# Substitutions in a minibinder against a streptococcal GIY-YIG protein

The target is a GIY-YIG domain-containing protein from Streptococcus.

Target sequence: MNLQVQFFQNDVIKAIKGGVYQISLQKVDGERRVLYIGESFSMLIRCAQHLYQLRKYPEYLGMTAEILRDQNLILMFEILELEEAMGIRRKKEKEYIKKYRPLLQSGLSDRMLSIPRKKEAVANFLEI

Starting binder: MSKKKKAKKKAKRKKIRKELEALLKELAELMKNTLNGDMETGEKRVERILEIARELRRLLEELDELEEEEQ

The two are predicted to dock like this:
């Protein structure tokens, strides 16, 4: 048994294209927190890479094996905005990061926090 | 463009769309159990998801190229 993944849901076809996306985590009570915002020429490919990395190295998204086994958690991949032009897309990504302050990023750039800080942040959100 | 060449391109587009539909169906099934099972089974599942995502992008690009050539 493991956490549920919602992979773009009804937007999978749109996610094949370029754009800005978010990764969020939802608790059983419905409380949700944005973990990470990114951009790609293909959001579907990039987020599949995130799933691959998460499975091999959970700390990459601040998670533990115990968190991954929690069937009451939902990991959500969602489109924020379609944008095929790389320069415009990267600018929009920075704007979204500043706006939503993802839990695993510094809030000023797409750079992730260190592994220990990511793990602490996720543990705090989950109250464990 | 000749009649034969147009028919070949139309058939190719149909084949690509059919392959896209099949991959989307497989992806939907894989997503129901993305992280289920032991480590090895789960790893193979996410590897397949990544392969499908790359193939979907490639097929979409190929389809776009065929549509441009018809202009």
């Amino acid at each position: 048994m493991n956490l549920q993944v919602q992979f773009f849901q009804n937007d999978v076809i749109k996610a094949i294209k370029g754009g800005v996306y978010q990764i969020s985590l939802q608790k059983v009570d419905g409380e949700r927190r944005v973990l990470y915002i990114g951009e790609s020429f293909s959001m579907l490919i990039r987020c599949a890479q995130h799933l691959y990395q998460l499975r091999k190295y959970p700390e990459y998204l601040g998670m533990t094996a115990e968190i991954l086994r929690d069937q009451n958690l939902i990991l959500m991949f969602e489109i924020l905005e379609l944008e095929e032009a790389m320069g415009i897309r990267r600018k929009k990504e920075k704007e979204y990061i500043k706006k939503y302050r993802p839990l695993l990023q510094s809030g000023l750039s797409d750079r992730m926090l260190s592994i220990p800080r990511k793990k602490e942040a996720v543990a705090n959100f989950l109250e464990i | 463009m000749s009649k034969k060449k147009k028919a070949k391109k139309k058939a190719k587009r149909k084949k690509i769309r059919k392959e896209l539909e099949a991959l989307l169906k497989e992806l939907a099934e894989l997503m129901k159990n993305t992280l289920n099972g032991d480590m090895e089974t789960g790893e193979k599942r996410v590897e397949r998801i990544l392969e499908i995502a790359r193939e979907l992008r490639r097929l979409l690009e190929e389809l776009d190229e065929l549509e441009e050539e018809e202009q």

Every structure and binding outcome here comes from computational prediction, not measurement.

## Helix 2 and the preceding loop

L56, in the binder's second helix, rests against target I16. Can L56->M be regarded as beneficial for engaging the target?

Prediction: No, it is detrimental, and the mutant has no reliable binding pose. Methionine is also hydrophobic, but longer and more flexible, so the compact shape of leucine may matter here.

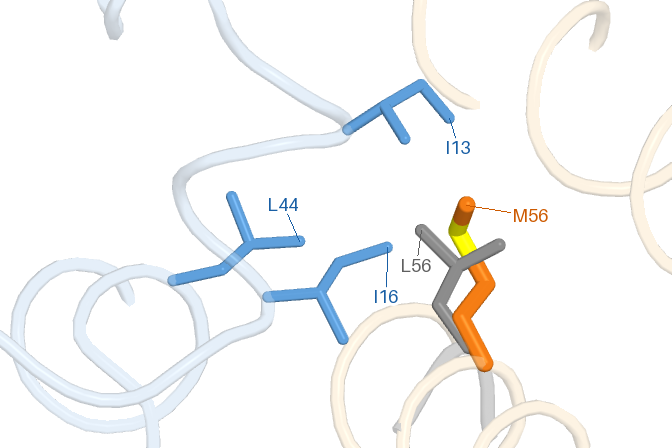
Binder L56->M near target I13, I16 and L44, with the old side chain gray, the new one orange and target residues blue. The close-ups each come from a single predicted structure, whose polar contacts are dashed; a bond that most other predictions lack is treated as absent in the text.

In the binder's loop, L35 packs against target N2, L3 and V5 and hydrogen-bonds through its backbone to N2 and R55, while N36 grazes target M1, N2 and R55. Binder L56 and L60 both touch target I16, and L60 also reaches K17. Is the combination L35->M, N36->Q, L56->R and L60->Q positive, negative or null for affinity?

Prediction: Strongly negative, most likely, with no dependable pose. Placing polar side chains against the hydrophobic target I16 is a plausible cause, but the substitutions cannot be judged separately.

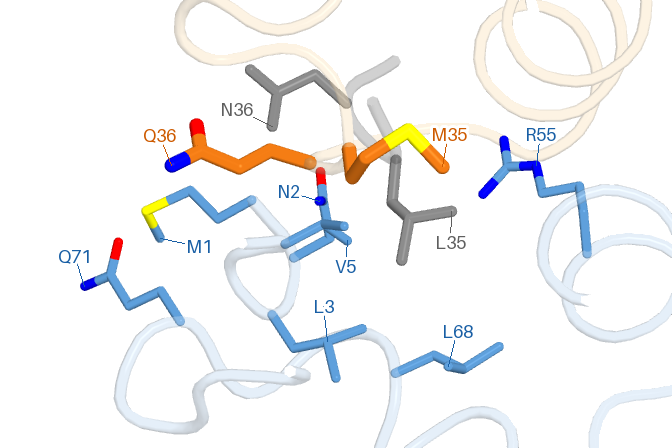
Binder L35->M and N36->Q, overlaid on the working design's pose, near target M1, N2, L3, V5 and R55.

On binder helix 2, E43 brushes target R55 and K56, and E47 lies against target Y52. Binder R57 packs on target I16 and I45 and hydrogen-bonds to the backbone of I16 and F41. Judge the mutant combining E43->R, E47->D and R57->E with L35->P in the loop: does binding drop?

Prediction: Yes, it drops sharply, and the model cannot place the binder with confidence. Proline could distort the loop, arginine faces positive target residues, and glutamate cannot donate hydrogen bonds as arginine does. Any of these might contribute.

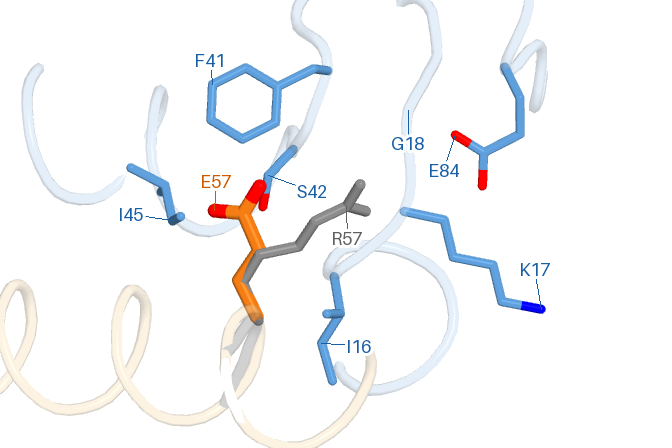
Binder R57->E, overlaid on the working design's pose, near target I16, K17, F41, S42 and I45.

Binder R54, on helix 2, leans on target I45. Can R54->K be regarded as beneficial?

Prediction: No, it is detrimental in this design. Lysine keeps both the positive charge and the contact with target I45, so the contacts do not explain the loss.

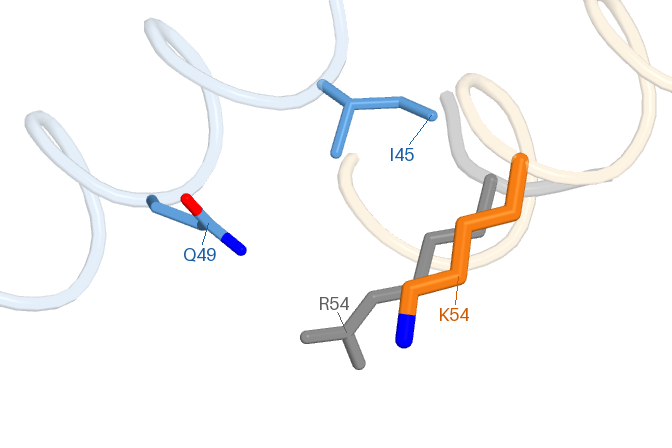
Binder R54->K beside target I45 and Q49.

Binder E47 sits within helix 2, against the ring of target Y52. Rate E47->P as positive, negative or null for affinity.

Prediction: Strongly negative, most likely, and no trustworthy pose emerges. Proline lacks the backbone NH that a helix needs for hydrogen bonding, so it probably disturbs the helix carrying much of the interface.

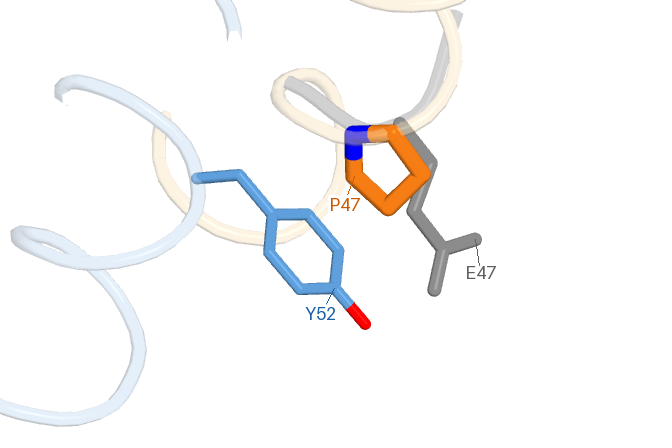
Binder E47->P, overlaid on the working design's pose, beside target Y52.

Binder M31, on helix 1, covers the target's strand residues V5 and F7. On binder helix 2, M39 just reaches target R55, L50 packs against target A48 and Q49, and L60 meets target I16 and K17. Does binding drop with M31->Q, M39->H, L50->I and L60->F together?

Prediction: Yes, it drops, and the pose becomes uncertain. Glutamine brings a polar amide to a hydrophobic patch, while isoleucine and phenylalanine reshape existing packing. The responsible change is not isolated.

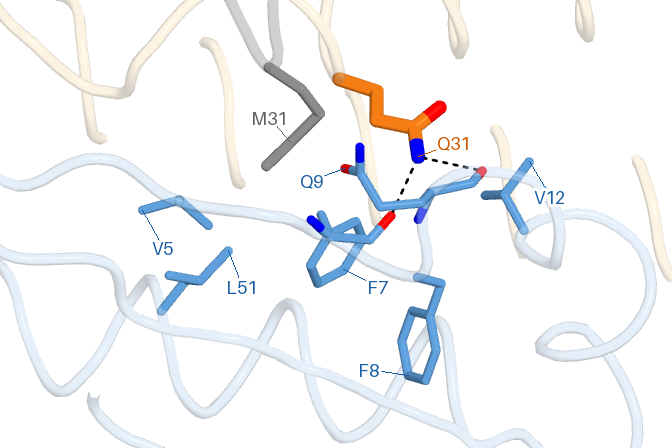
Binder M31->Q near target V5, F7, V12 and L51.

Along binder helix 2, E43 lightly contacts target R55 and K56, A53 sits against target L44 and I45, R54 touches target I45, and L56 touches target I16. Can E43->H, A53->L, R54->K and L56->I together be regarded as beneficial?

Prediction: No, they are highly detrimental, leaving no credible pose. Leucine may be too bulky for the space alanine occupies, although R54->K is already unfavorable alone in this design and the other changes may add to the damage.

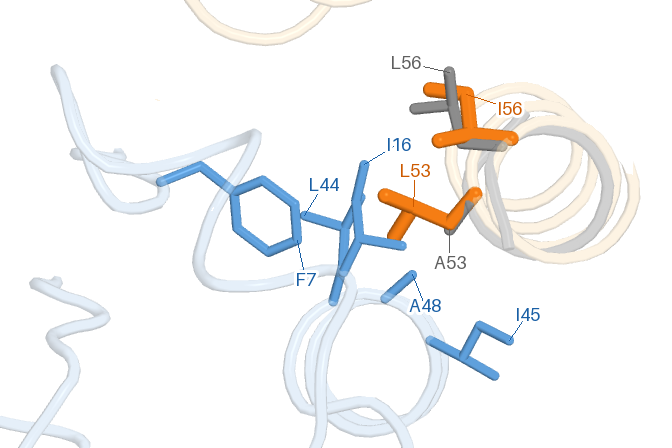
Binder A53->L and L56->I, overlaid on the working design's pose, near target F7, I16, L44, I45 and A48.

## Helix 1 and the start of helix 2

Binder M39, at the start of helix 2, makes only glancing contact with target R55. Rate M39->D as positive, negative or null for affinity.

Prediction: Strongly positive, most likely, and this mutant becomes the working design. The backbone of D39 hydrogen-bonds to target R55. Binder N36 gains a backbone-to-backbone hydrogen bond with target M1, while binder L35 loses its packing on target L3. Aspartate often stabilizes the beginning of a helix, and its negative charge suits the nearby arginine, so both effects may help.

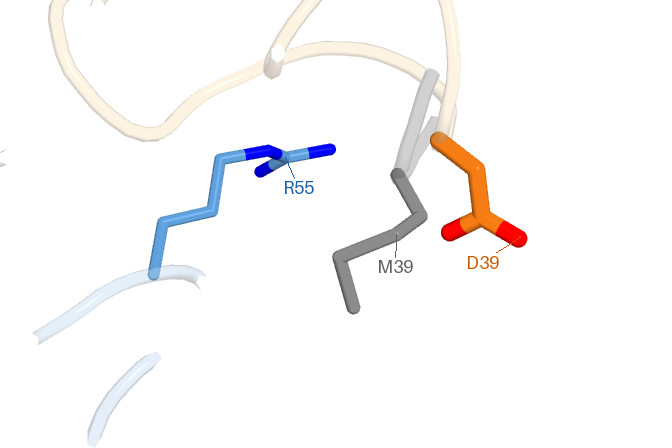
Binder M39->D beside target R55.

Binder M31 spans target V5 and F7 from helix 1. Judge the M31->L mutant: does binding drop?

Prediction: Yes, it drops. Leucine keeps the contact with target F7 but loses V5, suggesting that methionine's longer reach is needed to cover this patch.

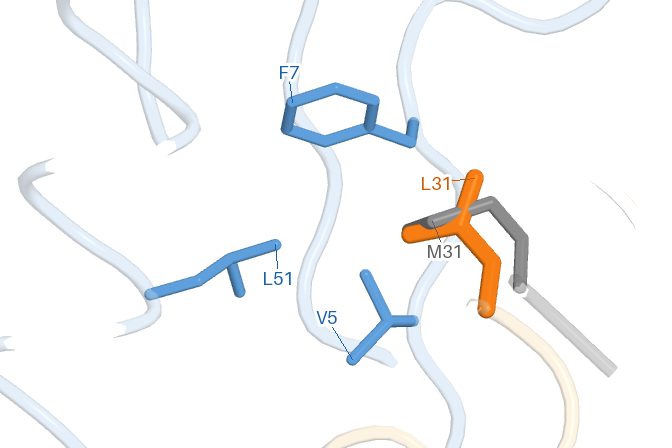
Binder M31->L near target V5, F7 and L51.

One helical turn earlier, binder L27 only skims target V12. Can L27->R be regarded as beneficial?

Prediction: No, it is highly detrimental. Arginine does pack against target V12, but the bond between the backbones of binder N36 and target M1 disappears. A charge in these hydrophobic surroundings probably costs more than the added contact returns.

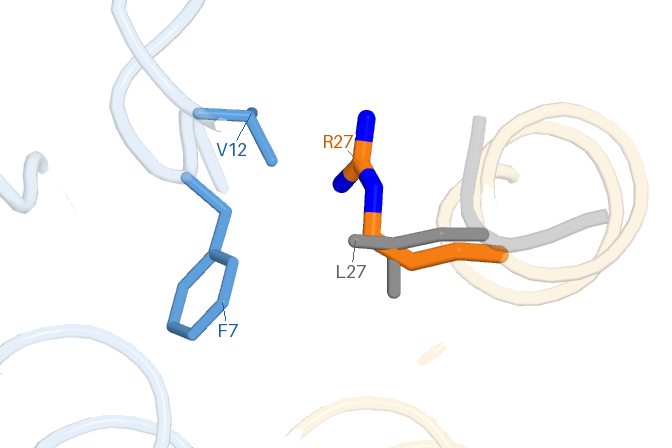
Binder L27->R near target F7 and V12.

Still earlier on helix 1, binder L20 has no consistent contact with the target. Is L20->M positive, negative or null for affinity?

Prediction: Positive, most likely, and the substitution joins M39->D in the working design. Methionine just reaches target I16. It may extend the hydrophobic cover there, though so light a contact is only a partial explanation.

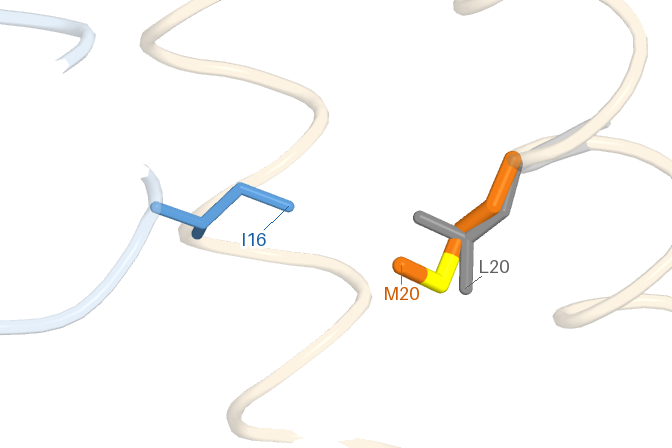
Binder L20->M near target I16.

## The loop and the binding face of helix 2

In the working design, loop residue L35 packs against target M1 and L51, and its backbone hydrogen-bonds to the backbone of M1 and to R55. Judge the L35->F mutant: does binding drop?

Prediction: No, it holds steady, and leucine stays. Phenylalanine packs against target N2, L3, V5, L51, L54, R55 and L68, with a backbone hydrogen bond to N2, and binder M31 gains target L51. However, the earlier hydrogen bonds at position 35 go, as do binder N36's bond to target M1 and packing on N2. The gains and losses may cancel.

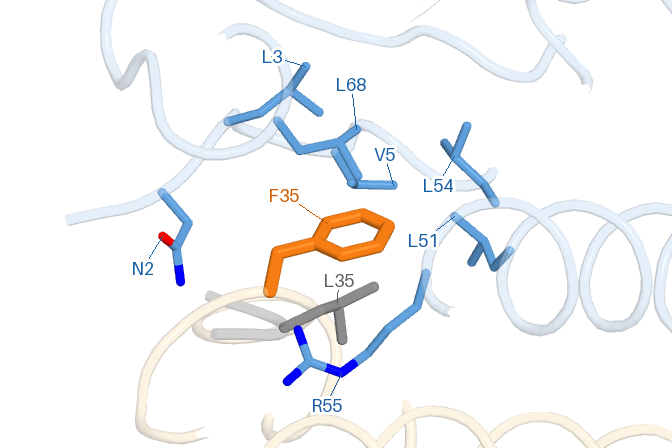
Binder L35->F among target N2, L3, V5, L51, L54, R55 and L68.

Binder R54 still rests on target I45. With M20 and D39 now in the binder, can R54->K be regarded as beneficial?

Prediction: No, it is inconsequential, and arginine is retained. Lysine again keeps the contact with target I45. The same substitution is unfavorable in the starting design, so its effect seems to depend on the rest of the binder, in a way this contact does not reveal.

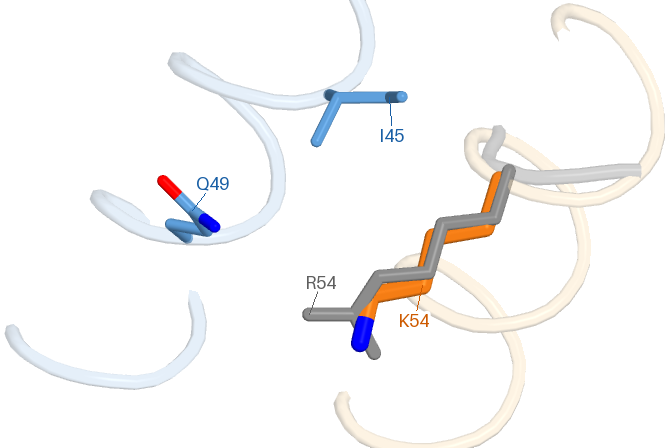
Binder R54->K next to target I45 and Q49.

Loop residue T34 of the binder grazes target M1, and the backbones of binder D38 and D39 hydrogen-bond to target R55. Binder R57 packs against target I16, F41, S42 and I45, bonding to the backbone of I16 and F41. Rate T34->Q, D38->W, D39->E and R57->E together for affinity.

Prediction: Strongly negative, most likely, with no convincing pose. Replacing both aspartates may reshape the turn beside target R55, and glutamate at 57 would face backbone carbonyls it cannot satisfy. Both mutants containing R57->E fare badly, but each carries other changes.

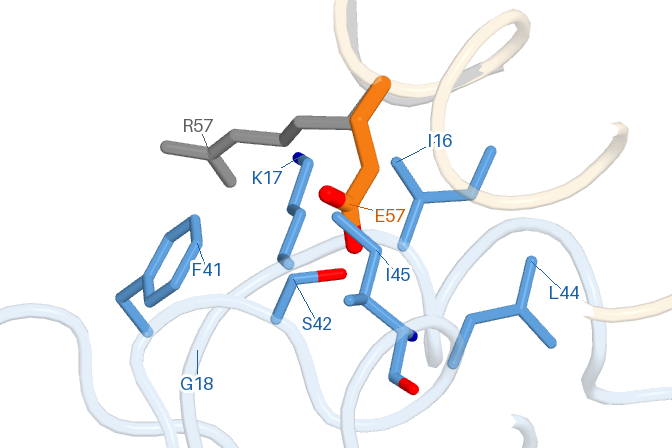
Binder R57->E, overlaid on the working design's pose, near target I16, F41, S42, L44 and I45.

Binder V46, on helix 2, touches target Y52 and R55. Judge the V46->A mutant: does binding drop?

Prediction: No, it holds steady, and the working design is unchanged. Alanine keeps target Y52 and loses R55. That contact may be dispensable, or alanine's greater preference for helices may offset its loss.

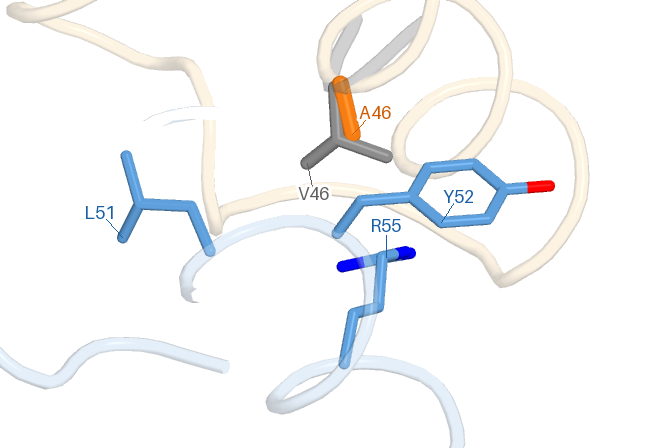
Binder V46->A near target L51, Y52 and R55.

Binder T34 lightly touches target M1, binder E43 skims target Y52 and R55, and binder V46 packs on the same pair. Binder R57 lies across target I16, F41, S42 and I45, hydrogen-bonding to the backbone of I16 and F41. Can T34->L, E43->M, V46->A and R57->Y together be regarded as beneficial?

Prediction: Yes, they are beneficial, and all four enter the working design. L34 packs on target L51 and bonds through its backbone to R55. M43 lies against target Y52, R55 and K56, and A46 keeps Y52. Y57 retains arginine's packing partners without its hydrogen bonds.

Elsewhere, binder M31 gains target L51, binder L35 trades target L51 for L3, and binder D64 forms a salt bridge with target K17. Binder N36 loses its bond to target M1 and its packing on N2. Broader hydrophobic packing is a plausible reason for the gain. V46->A is neutral alone, but the credit cannot be divided among the others.

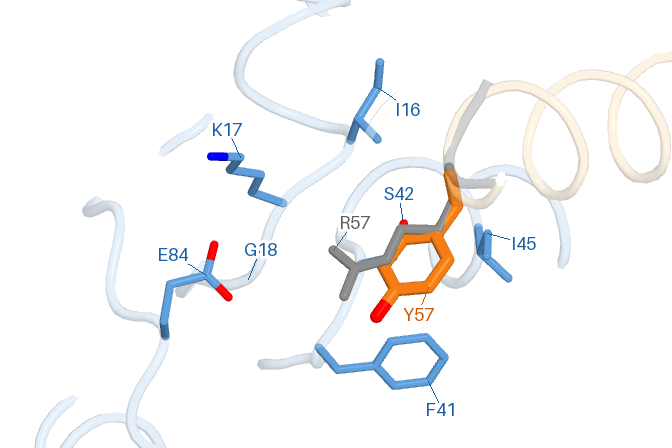
Binder R57->Y near target I16, K17, F41, S42 and I45.

Loop residue L35 of the binder now rests on target M1 and L3. Rate L35->F in this setting as positive, negative or null for affinity.

Prediction: Null, most likely, so leucine remains. Phenylalanine contacts target N2, L3, V5, L54, R55 and L68, with a backbone hydrogen bond to N2. Binder L34 and A46 gain packing on target R55 and binder I49 gains target A48, but binder G37 loses its backbone bond to R55. Again, wider contact brings no predicted advantage, perhaps because the loop must rearrange around the ring.

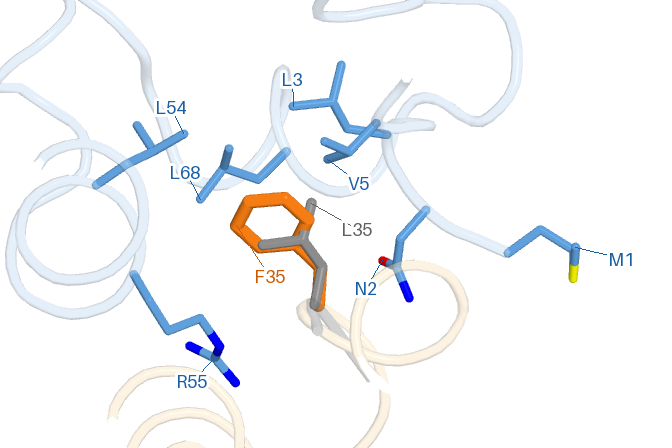
Binder L35->F among target M1, N2, L3, V5, L54, R55 and L68.

## The whole interface

The best design carries L20->M, T34->L, M39->D, E43->M, V46->A and R57->Y. Its modelled interface is confident, and it is predicted to bind far better than the starting binder.

Final binder: MSKKKKAKKKAKRKKIRKEMEALLKELAELMKNLLNGDDETGMKRAERILEIARELYRLLEELDELEEEEQ

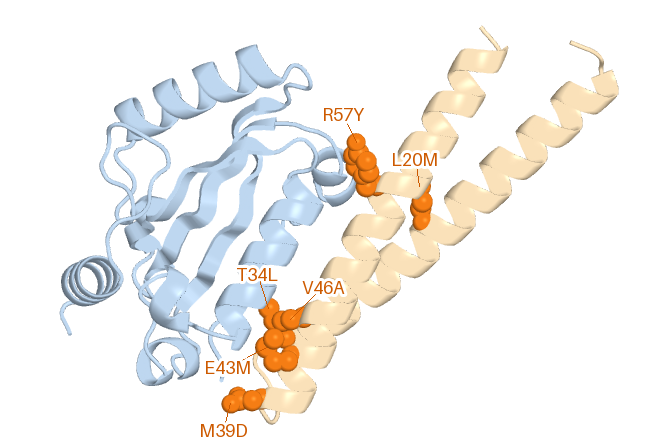
The final complex, with the target pale blue, the binder pale orange and the side chains that differ from the start as orange spheres.

The predictions favor hydrophobic side chains of fitting shape over the target's nonpolar surface. Binder M31 covers target V5, F7 and L51, where leucine does less well, and binder L24 covers target V12 and I13. Around target I16, they favor leucine at binder 56 and methionine at 20, alongside L60 and Y57. Binder L50 and the small A53 meet the target helix at L44, I45, A48 and Q49.

Near target R55, the predictions favor aspartate at binder 39, the clearest single gain, which forms a salt bridge with that arginine in the final model. The backbones of binder L34, G37 and D38 also bond to it. Binder M43, A46 and E47 cover target Y52, and binder D64 pairs with target K17. L34, M43 and Y57 are supported only as a group, while leucine or phenylalanine serves at binder 35 and valine or alanine at 46.

The predictions disfavor proline at binder 47 and arginine at 27. Less certainly, they argue against polar residues at 31, 56 and 60, bulk at 53 and glutamate at 57, all seen only in combinations.